# Antibody replacements against Vaccinia virus protein A33

The target is protein A33 from Vaccinia virus: STTQYDHKESCNGLYYQGSCYILHSDYQMFSDAAANCTAESSTLPNKSDVMITWLIDYVEDTWGSDGNPITKTTSDYQDSDVSQEVRKYFCVKTMN

The starting antibody Fv, numbered sequentially along each chain: VH: QVQLVQSGPEVKKPGTSMKISCKASGFADDILSIQWVRQARGQRLEWIGWIKIERGRTNYAQKFQERVTITRDMSTSTAYMELSSLRSEDTAVYYCAASGIFGDPYGYWGQGTLVTVSS VL: DIQMTQSPSSLSASVGDRVTITCRASQSVYEVLNWYQQKPGRAPKLLIYAADLLASGVPSRFSGSGSGTDFTLTISSLQPEDFATYYCQQSYDYPYTFGQGTKLEIK

Predicted structure:
């Protein structure tokens, strides 16, 4: 179980701490975005994983795994119709 | 490869406004955000604000909040920064810098635009 | 605003020297710290992001380290093209402030 290959080279997206963040430029409601990521053996980003990293500037305003857009602060959005919004999103896969 | 080309130098009188353009070429649809930074002669770089391209959301440094407007035109891949009520201390070189969906944060910089404010 | 203080303000060195420049934040910025090189009349060029990640196309003699409040840029063997002014920038919290710069001159 030795691994010597550069996972960054195999990531067709943003690579950080063993995970590959791949942008999907199609606009989807949260549930469809989540399903698309699952179909790729991936998940939507977890806000806590990206919040204090350089990735936050990339994933801000895209779907988070909790069903909300990812924000740098706890309460930046005033949009009460989040369930009807469509957004771009990232799918995150742990590289093994 | 993304390239950022800024509009040319401007000479302005105090109390007027200036508007600088920053046009992206190459893979312009890969740009997520544009920040604006200025540098007066002999001074440090100063962050003005930024715009997220997708939804046009902006964030401005408090110092500039009342005078700056950053916008973008997605059809021409161009961002704009307008600064009103100009003062002599606004004399500086103004830069735009971009972050893309691939690559390095703020890895692409425009060539700079000198704005001179004098009576 | 998070204040960024660089040290030293200026520095003279010879080709081949190992050079170290430091940057201190007034509060934690975690690892969200960039380093830039700027030559007169030119736009800044990104060298390092996320404190220690080398930007594309930047020679490996440049390296970064640190987290929290204390950060270091190191040039392992100074080359003639490295004489420039160097800036740190935190991009953790608005406004994304820069240090005052370190001018690196030929001895």
């Amino acid at each position: 179980s030795t691994t010597q290959y550069d996972h960054k080279e195999s990531c067709n997206g943003l690579y950080y701490q063993g995970s590959c963040y791949i942008l999907h430029s199609d606009y989807q409601m949260f549930s469809d975005a989540a399903a698309n990521c699952t179909a790729e053996s991936s998940t939507l980003p977890n806000k806590s994983d990206v919040m204090i990293t350089w990735l936050i500037d990339y994933v801000e305003d895209t779907w988070g795994s909790d069903g909300n857009p990812i924000t740098k602060t706890t309460s930046d959005y005033q949009d009460s119709d989040v369930s009807q919004e469509v957004r771009k999103y990232f799918c995150v896969k742990t590289m093994n | 490869q993304v390239q950022l080309v800024q509009s040319g130098p401007e000479v302005k009188k105090p109390g007027t406004s200036m508007k600088i353009s920053c046009k992206a070429s190459g893979f312009a649809d890969d740009i997520l955000s544009i920040q604006w930074v200025r540098q007066a002669r002999g001074q440090r770089l100063e962050w003005i604000g930024w715009i997220k391209i997708e939804r046009g959301r902006t964030n401005y440094a408090q110092k500039f909040q009342e005078r700056v407007t950053i916008t973008r035109d997605m059809s021409t891949s161009t961002a704009y920064m307008e600064l009103s009520s100009l003062r002599s201390e606004d004399t500086a070189v103004y830069y735009c810098a971009a972050s893309g969906i691939f690559g390095d944060p703020y890895g692409y910089w425009g060539q700079g635009t000198l704005v001179t404010v004098s009576s | 605003d998070i204040q960024m203080t660089q040290s030293p303000s200026s520095l003279s060195a010879s080709v081949g020297d190992r050079v170290t420049i430091t940057c201190r934040a007034s509060q934690s910025v975690y690892e969200v710290l960039n380093w830039y090189q700027q030559k007169p009349g030119r736009a800044p060029k990104l060298l390092i992001y996320a404190a220690d990640l080398l930007a594309s196309g930047v020679p490996s003699r440049f390296s970064g380290s640190g987290s929290g409040t204390d950060f270091t840029l190191t040039i392992s063997s100074l080359q003639p093209e490295d004489f420039a002014t160097y800036y740190c920038q935190q991009s953790y919290d608005y406004p994304y402030t820069f240090g005052q710069g370190t001018k690196l001159e030929i001895k």

All structures and outcomes here come from computer predictions, not experiments.

## Round 1

With E to D at light position 31, predicted affinity rises above that of the starting design. The glutamate has no stable contact, whereas the aspartate hydrogen-bonds to target Y16, and light L53 settles against the same ring. Engaging this tyrosine plausibly explains the gain. The variant becomes the reference, the best design so far, which each new variant builds on and is compared with.

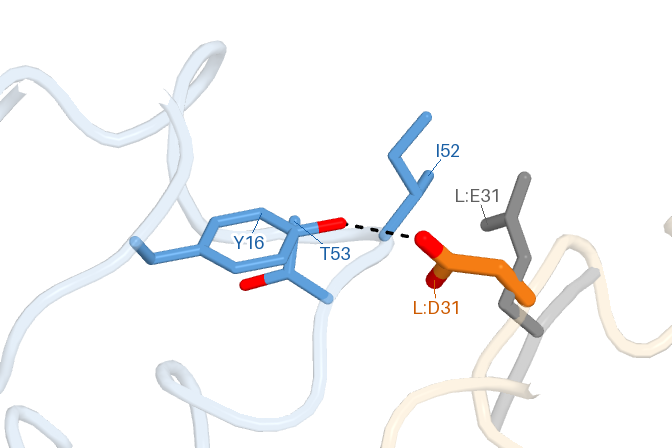
E to D at light position 31 near target Y16, I52 and T53, with the old side chain gray, the new one orange and target residues blue. Here and below, any dashes link polar atoms that lie close in one sampled model; the text goes by what most predictions agree on, which may be fewer bonds.

## Round 2

L to D at light position 53 is predicted to be neutral for binding. The leucine rests against target Y16, while the aspartate finds no lasting partner. That hydrophobic contact therefore seems dispensable. The reference keeps L53.

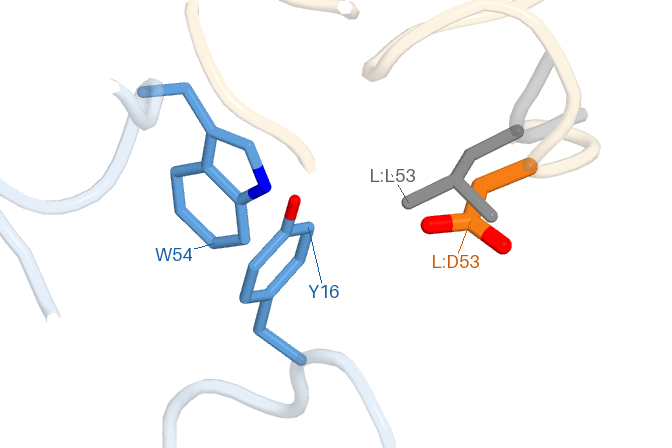
L to D at light position 53, with target Y16 and W54.

## Round 3

R to W at heavy position 55 likely leaves the binder on par with the reference. The arginine in this CDR-H2 position lies close to target R87, another positive charge. Tryptophan removes that pairing and leans against R87 instead, but the apparent relief brings no net benefit. Heavy R55 stays.

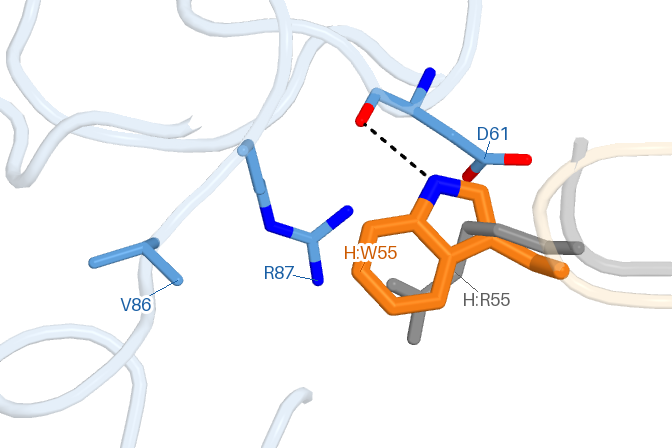
R to W at heavy position 55, with target D61, V86 and R87.

## Round 4

What K to R at heavy position 52 does to modelled binding is improve it. The lysine hydrogen-bonds to the backbone of target D57 and E60. Arginine keeps these bonds, adds the backbone of target Y58 and lies against E60. Nearby, the salt bridge to target D61 passes from heavy R57 to heavy R55, and R57 bonds to target T71.

Backbone carbonyls are good partners for a positive hydrogen-bond donor, and engaging them more fully may be what helps. This variant becomes the reference.

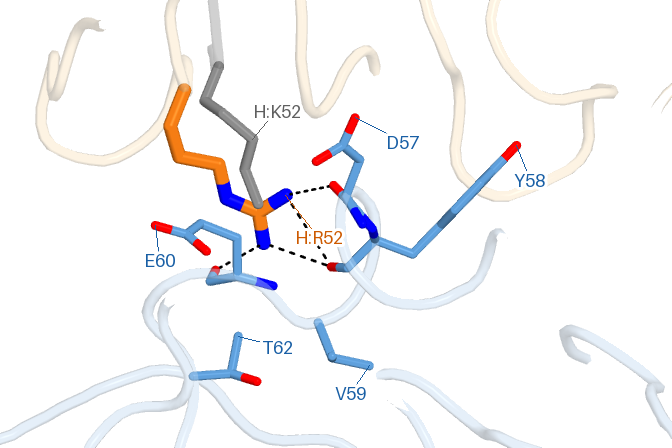
K to R at heavy position 52, with target D57, Y58, V59, E60 and T62.

## Round 5

Against this target, F to I at heavy position 102 is predicted to be unfavorable. In the reference, this CDR-H3 phenylalanine has no persistent contact, while the isoleucine reaches target N12. The target D61 salt bridge returns to heavy R57, which lets go of target T71. These contacts do not clearly explain the decline. Heavy F102 stays.

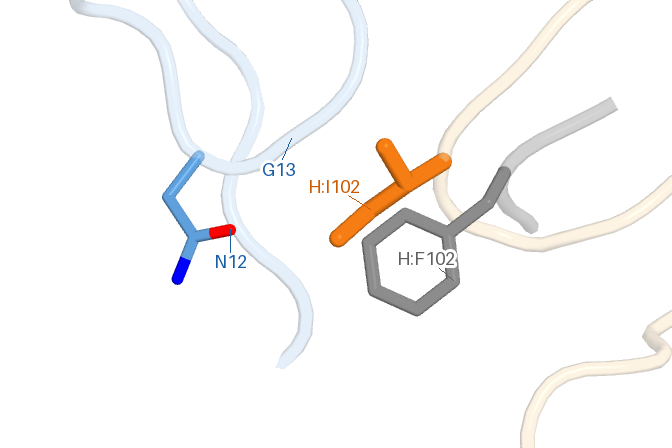
F to I at heavy position 102, with target N12 and G13.

## Round 6

With Y to R at light position 92, affinity probably sinks far below the reference. This CDR-L3 tyrosine covers target I52, and its backbone bonds to target K72. Arginine keeps that bond and adds others to the backbone of target M51 and K72, but it leaves I52 and brings a positive charge against the lysine. The new hydrogen bonds apparently cannot make up for that. The replacement is dropped.

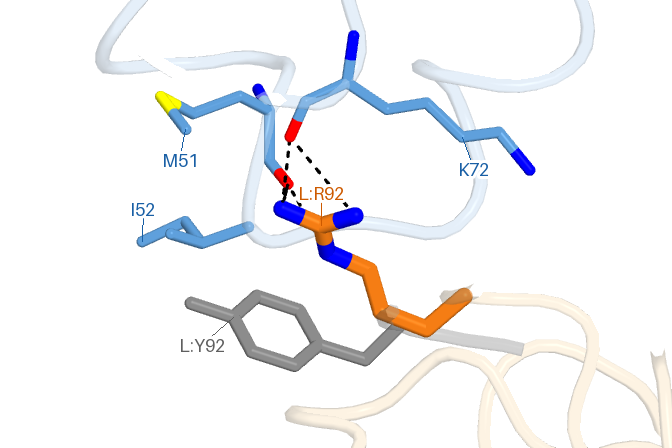
Y to R at light position 92, with target M51, I52 and K72.

## Round 7

R to S at heavy position 55, Y to F at light position 30 and Y to L at light position 96 are together predicted to be strongly unfavorable for binding. Heavy S55 trades a salt bridge to target D61 for a hydrogen bond, and light F30 preserves the contact with target I52. Light L96 only grazes target K72, where the tyrosine hydrogen-bonds to both K72 and target D57. That loss is the leading suspect, though the combination cannot isolate it. None is kept.

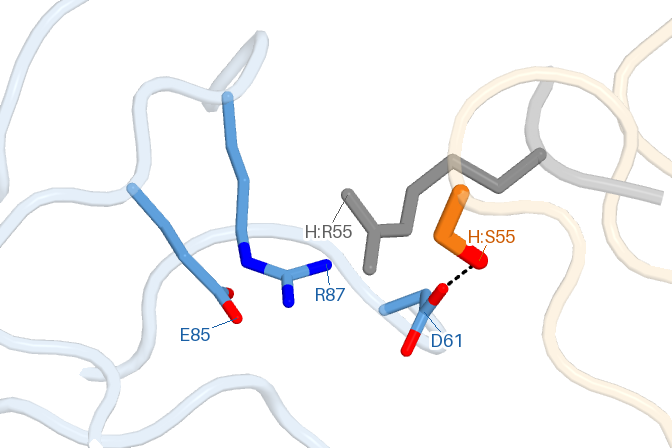
R to S at heavy position 55, with target D61, E85 and R87.

## Round 8

R to Y at heavy position 52, Y to K at heavy position 106 and A to W at light position 50 likely make a far looser binder. The variant cannot be placed reliably on the target, so its contacts are unknown. In the reference, heavy R52 and Y106 both bond to target D57, and the small light A50 sits against target W54. Lost bonds or crowding by the new tryptophan could each be responsible. The reference stands.

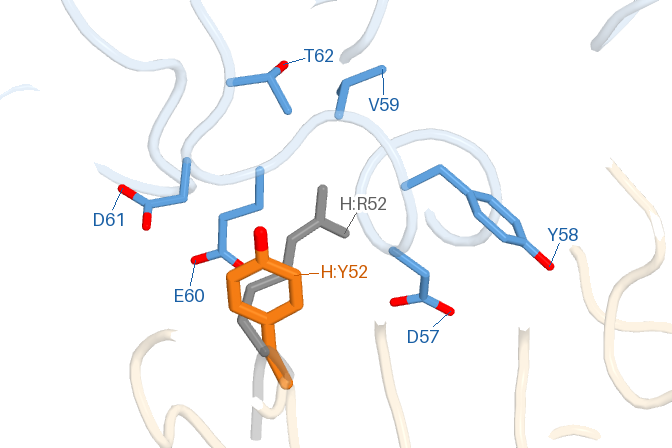
R to Y at heavy position 52, with target D57, Y58, V59, E60, D61 and T62.

## Round 9

L to V at heavy position 32 does essentially nothing to predicted binding. Both side chains rest against target Y58, so a smaller hydrophobic group seems sufficient in this part of CDR-H1. Heavy R55 and R57 rearrange as in round 5, which suggests that this shift alone costs little. The reference keeps L32.

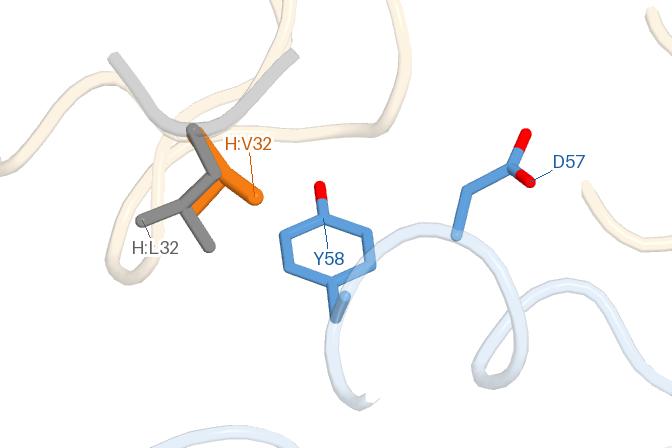
L to V at heavy position 32, with target D57 and Y58.

## Round 10

R to P at heavy position 52, Y to P at heavy position 106 and D to G at light position 93 come out as highly unfavorable in the prediction. No dependable binding arrangement emerges. Proline cannot donate the hydrogen bonds that heavy R52 and Y106 make around target D57, and it may distort their loops. Light D93 only brushes target K72 in the reference. The effects cannot be separated, and all are discarded.

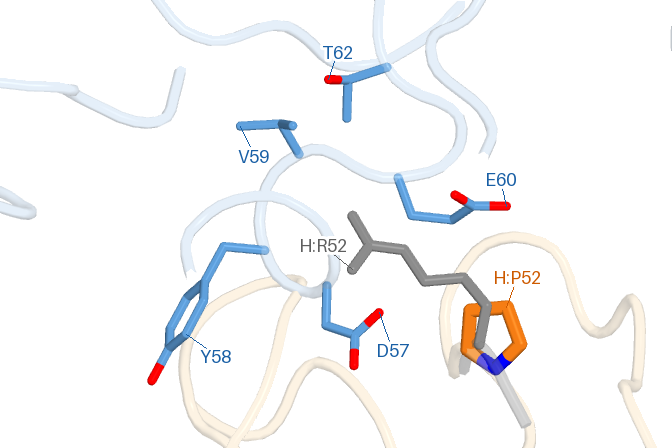
R to P at heavy position 52, overlaid on the earlier design's pose, with target D57, Y58, V59, E60 and T62.

## Round 11

With E to Y at heavy position 54, affinity probably falls below the reference. The glutamate hydrogen-bonds to target Y27 and forms a salt bridge with target K88. Tyrosine spreads across target Y27, D61, R87 and K88 and bonds to the backbone of D61 and K88, but loses both of those original polar links. Heavy Y106 also releases target D57. Beside a basic patch, negative charge appears to be worth more than broad contact. Heavy E54 stays.

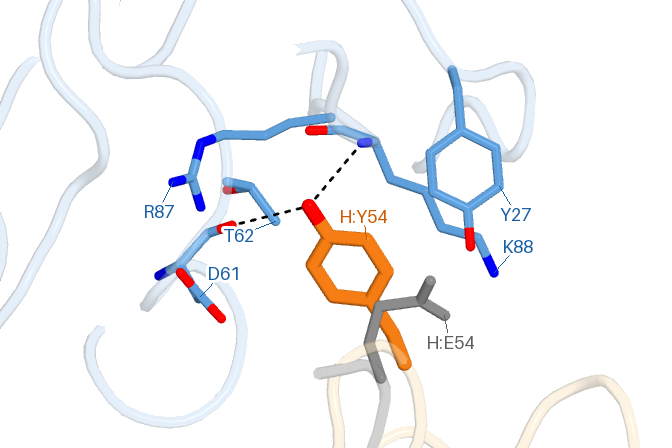
E to Y at heavy position 54, with target Y27, D61, T62, R87 and K88.

## Round 12

L to N at heavy position 32, I to L at heavy position 101 and Y to F at light position 92 are jointly expected to be unfavorable for binding. Heavy N32 stays against target Y58 and adds a bond to the target D57 backbone. Heavy L101 touches only target L23, where isoleucine also reaches target L14 and F90. Light F92 still covers target I52 but loses the backbone bond to target K72. No single replacement can be blamed, and none is carried forward.

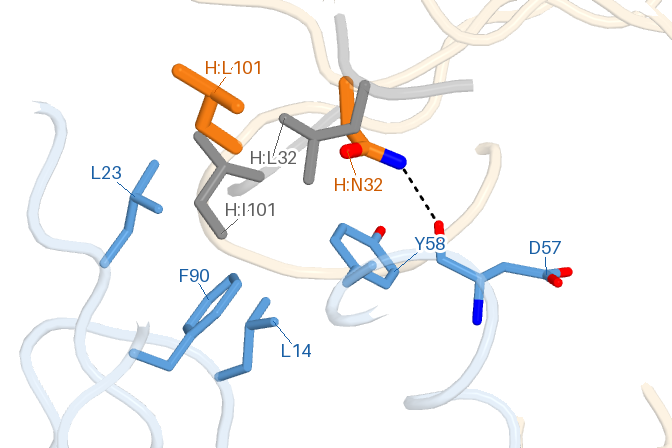
I to L at heavy position 101 and L to N at heavy position 32, with target L14, L23, D57, Y58 and F90.

## Round 13

S to E at heavy position 99, G to L at heavy position 100 and D to W at light position 93 likely leave the binder much looser than the reference. Heavy S99 lies against target Y58, whereas the glutamate puts a negative charge near target D57. Heavy position 100 only skims Y58 with either residue, and light W93 finds no stable partner. The salt bridge from heavy E54 to target K88 also disappears. Repulsion from D57 is a plausible cause, but it is not tested alone. The reference is unchanged.

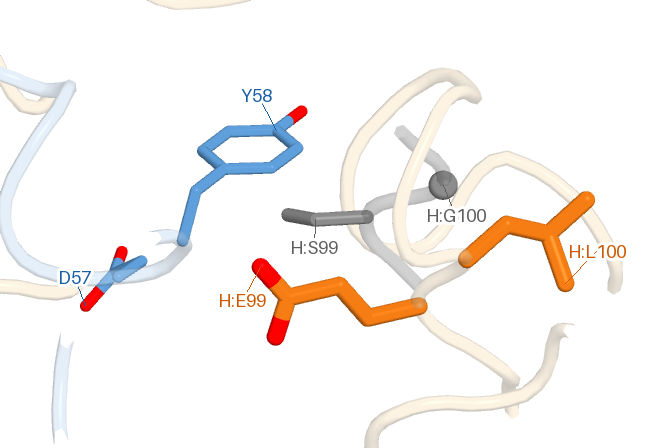
S to E at heavy position 99 and G to L at heavy position 100, with target D57 and Y58.

## Round 14

The modelled effect of Y to I at light position 96 is to reduce binding sharply. The tyrosine lies against target D57 and hydrogen-bonds to it and to target K72. Isoleucine has neither the reach nor the hydroxyl for this, and the variant yields no trustworthy placement. This strengthens the suspicion from round 7 that an aliphatic side chain cannot serve here. Light Y96 stays.

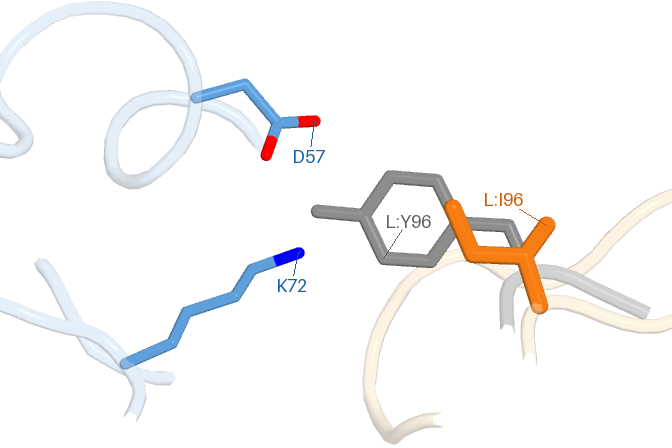
Y to I at light position 96, with target D57 and K72.

## Round 15

For this target, Y to I at light position 30 is computed to be very unfavorable. The CDR-L1 tyrosine lies against target I52, which isoleucine hardly reaches. Hydrophobicity alone seems insufficient without the ring's length and broad face. Phenylalanine preserves the contact in round 7, consistent with that reading. Light Y30 stays.

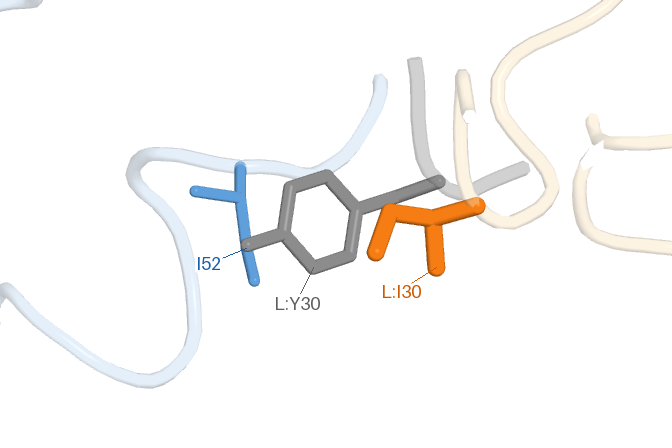
Y to I at light position 30, with target I52.

## Round 16

With L to P at heavy position 32, R to K at heavy position 52 and Y to W at light position 94, affinity probably rises above the reference. Heavy P32 stays against target Y58, and light W94 offers a larger ring to target K72. Heavy K52 now makes the same backbone bonds as arginine, so arginine is not required for them.

Heavy D30 gains contact with target L23, a hydrogen bond to target S25 and a salt bridge with target K88, while heavy I101 leaves target L14 and L23. Proline may reshape CDR-H1 to present D30, but credit belongs to the combination. It becomes the reference.

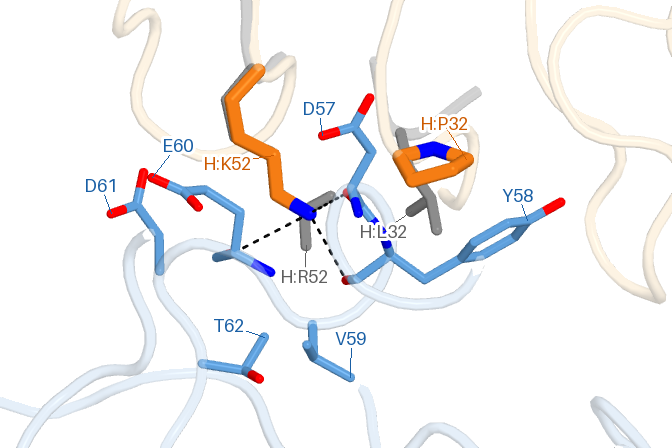
R to K at heavy position 52 and L to P at heavy position 32, with target D57, Y58, V59, E60, D61 and T62.

## Round 17

S to Q at heavy position 33 is predicted to be strongly unfavorable for binding. The serine lightly touches target D57, and glutamine adds only a faint contact with target Y58. The damage appears in the neighbors: heavy W50 loses its hydrogen bond to D57, and heavy K52 and G103 lose theirs to Y58. The longer side chain may crowd this network. Heavy S33 stays.

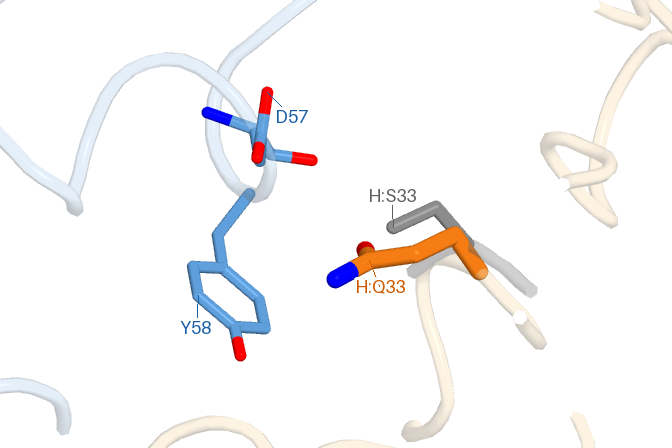
S to Q at heavy position 33, with target D57 and Y58.

## Round 18

D to E at light position 31 likely leaves the binder level with the reference. This reverses round 1, yet glutamate now hydrogen-bonds to target Y16 just as aspartate does, although light V32 slips off target W54. The bond seems to matter more than which acid supplies it. The reference keeps D31.

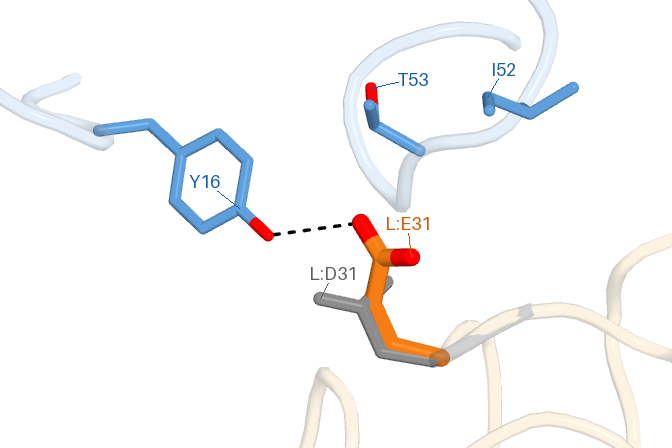
D to E at light position 31, with target Y16, I52 and T53.

## The best design

The round 16 variant is the best overall, with a confidently modelled interface and predicted binding far better than the start. It carries light D31, heavy P32 and light W94, with heavy position 52 back at lysine.

Its sequence: VH: QVQLVQSGPEVKKPGTSMKISCKASGFADDIPSIQWVRQARGQRLEWIGWIKIERGRTNYAQKFQERVTITRDMSTSTAYMELSSLRSEDTAVYYCAASGIFGDPYGYWGQGTLVTVSS VL: DIQMTQSPSSLSASVGDRVTITCRASQSVYDVLNWYQQKPGRAPKLLIYAADLLASGVPSRFSGSGSGTDFTLTISSLQPEDFATYYCQQSYDWPYTFGQGTKLEIK

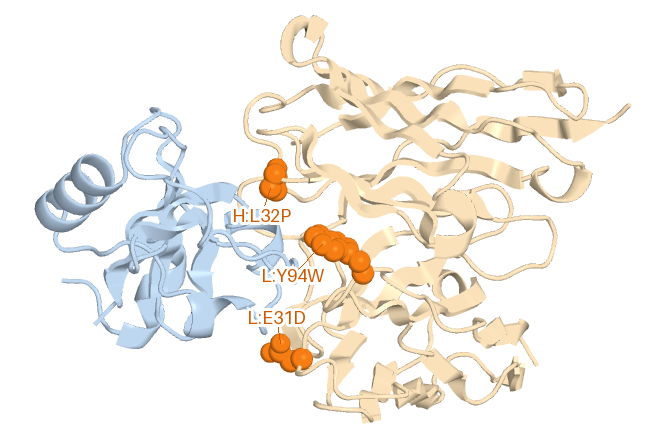
The final complex, with the target pale blue, the binder pale orange and side chains that differ from the start as orange spheres.

## What A33 wants from a binder

The predictions favor a hydrogen-bond network centered on target D57 and Y58. Light Y96 links D57 to target K72, heavy W50 and Y106 also bond to D57, and lysine or arginine at heavy position 52 engages the adjoining target backbone. Heavy position 33 does best small, and heavy position 32 accepts leucine, valine or, in combination, proline against Y58.

They also favor aromatic rings at light positions 30 and 92 over target I52, and at light position 94 against target K72. Acids suit heavy positions 30 and 54 near target K88, and light position 31 near target Y16. Phenylalanine is preferred to isoleucine at heavy position 102, for unclear reasons, while light position 53 and heavy position 55 show some tolerance.

The modelled results argue against aliphatic replacements for light Y30 or Y96, bulk at heavy position 33, positive charge at light position 92 and, less certainly, negative charge beside target D57. Extra contacts are not expected to compensate for losing a well-placed ring or salt bridge.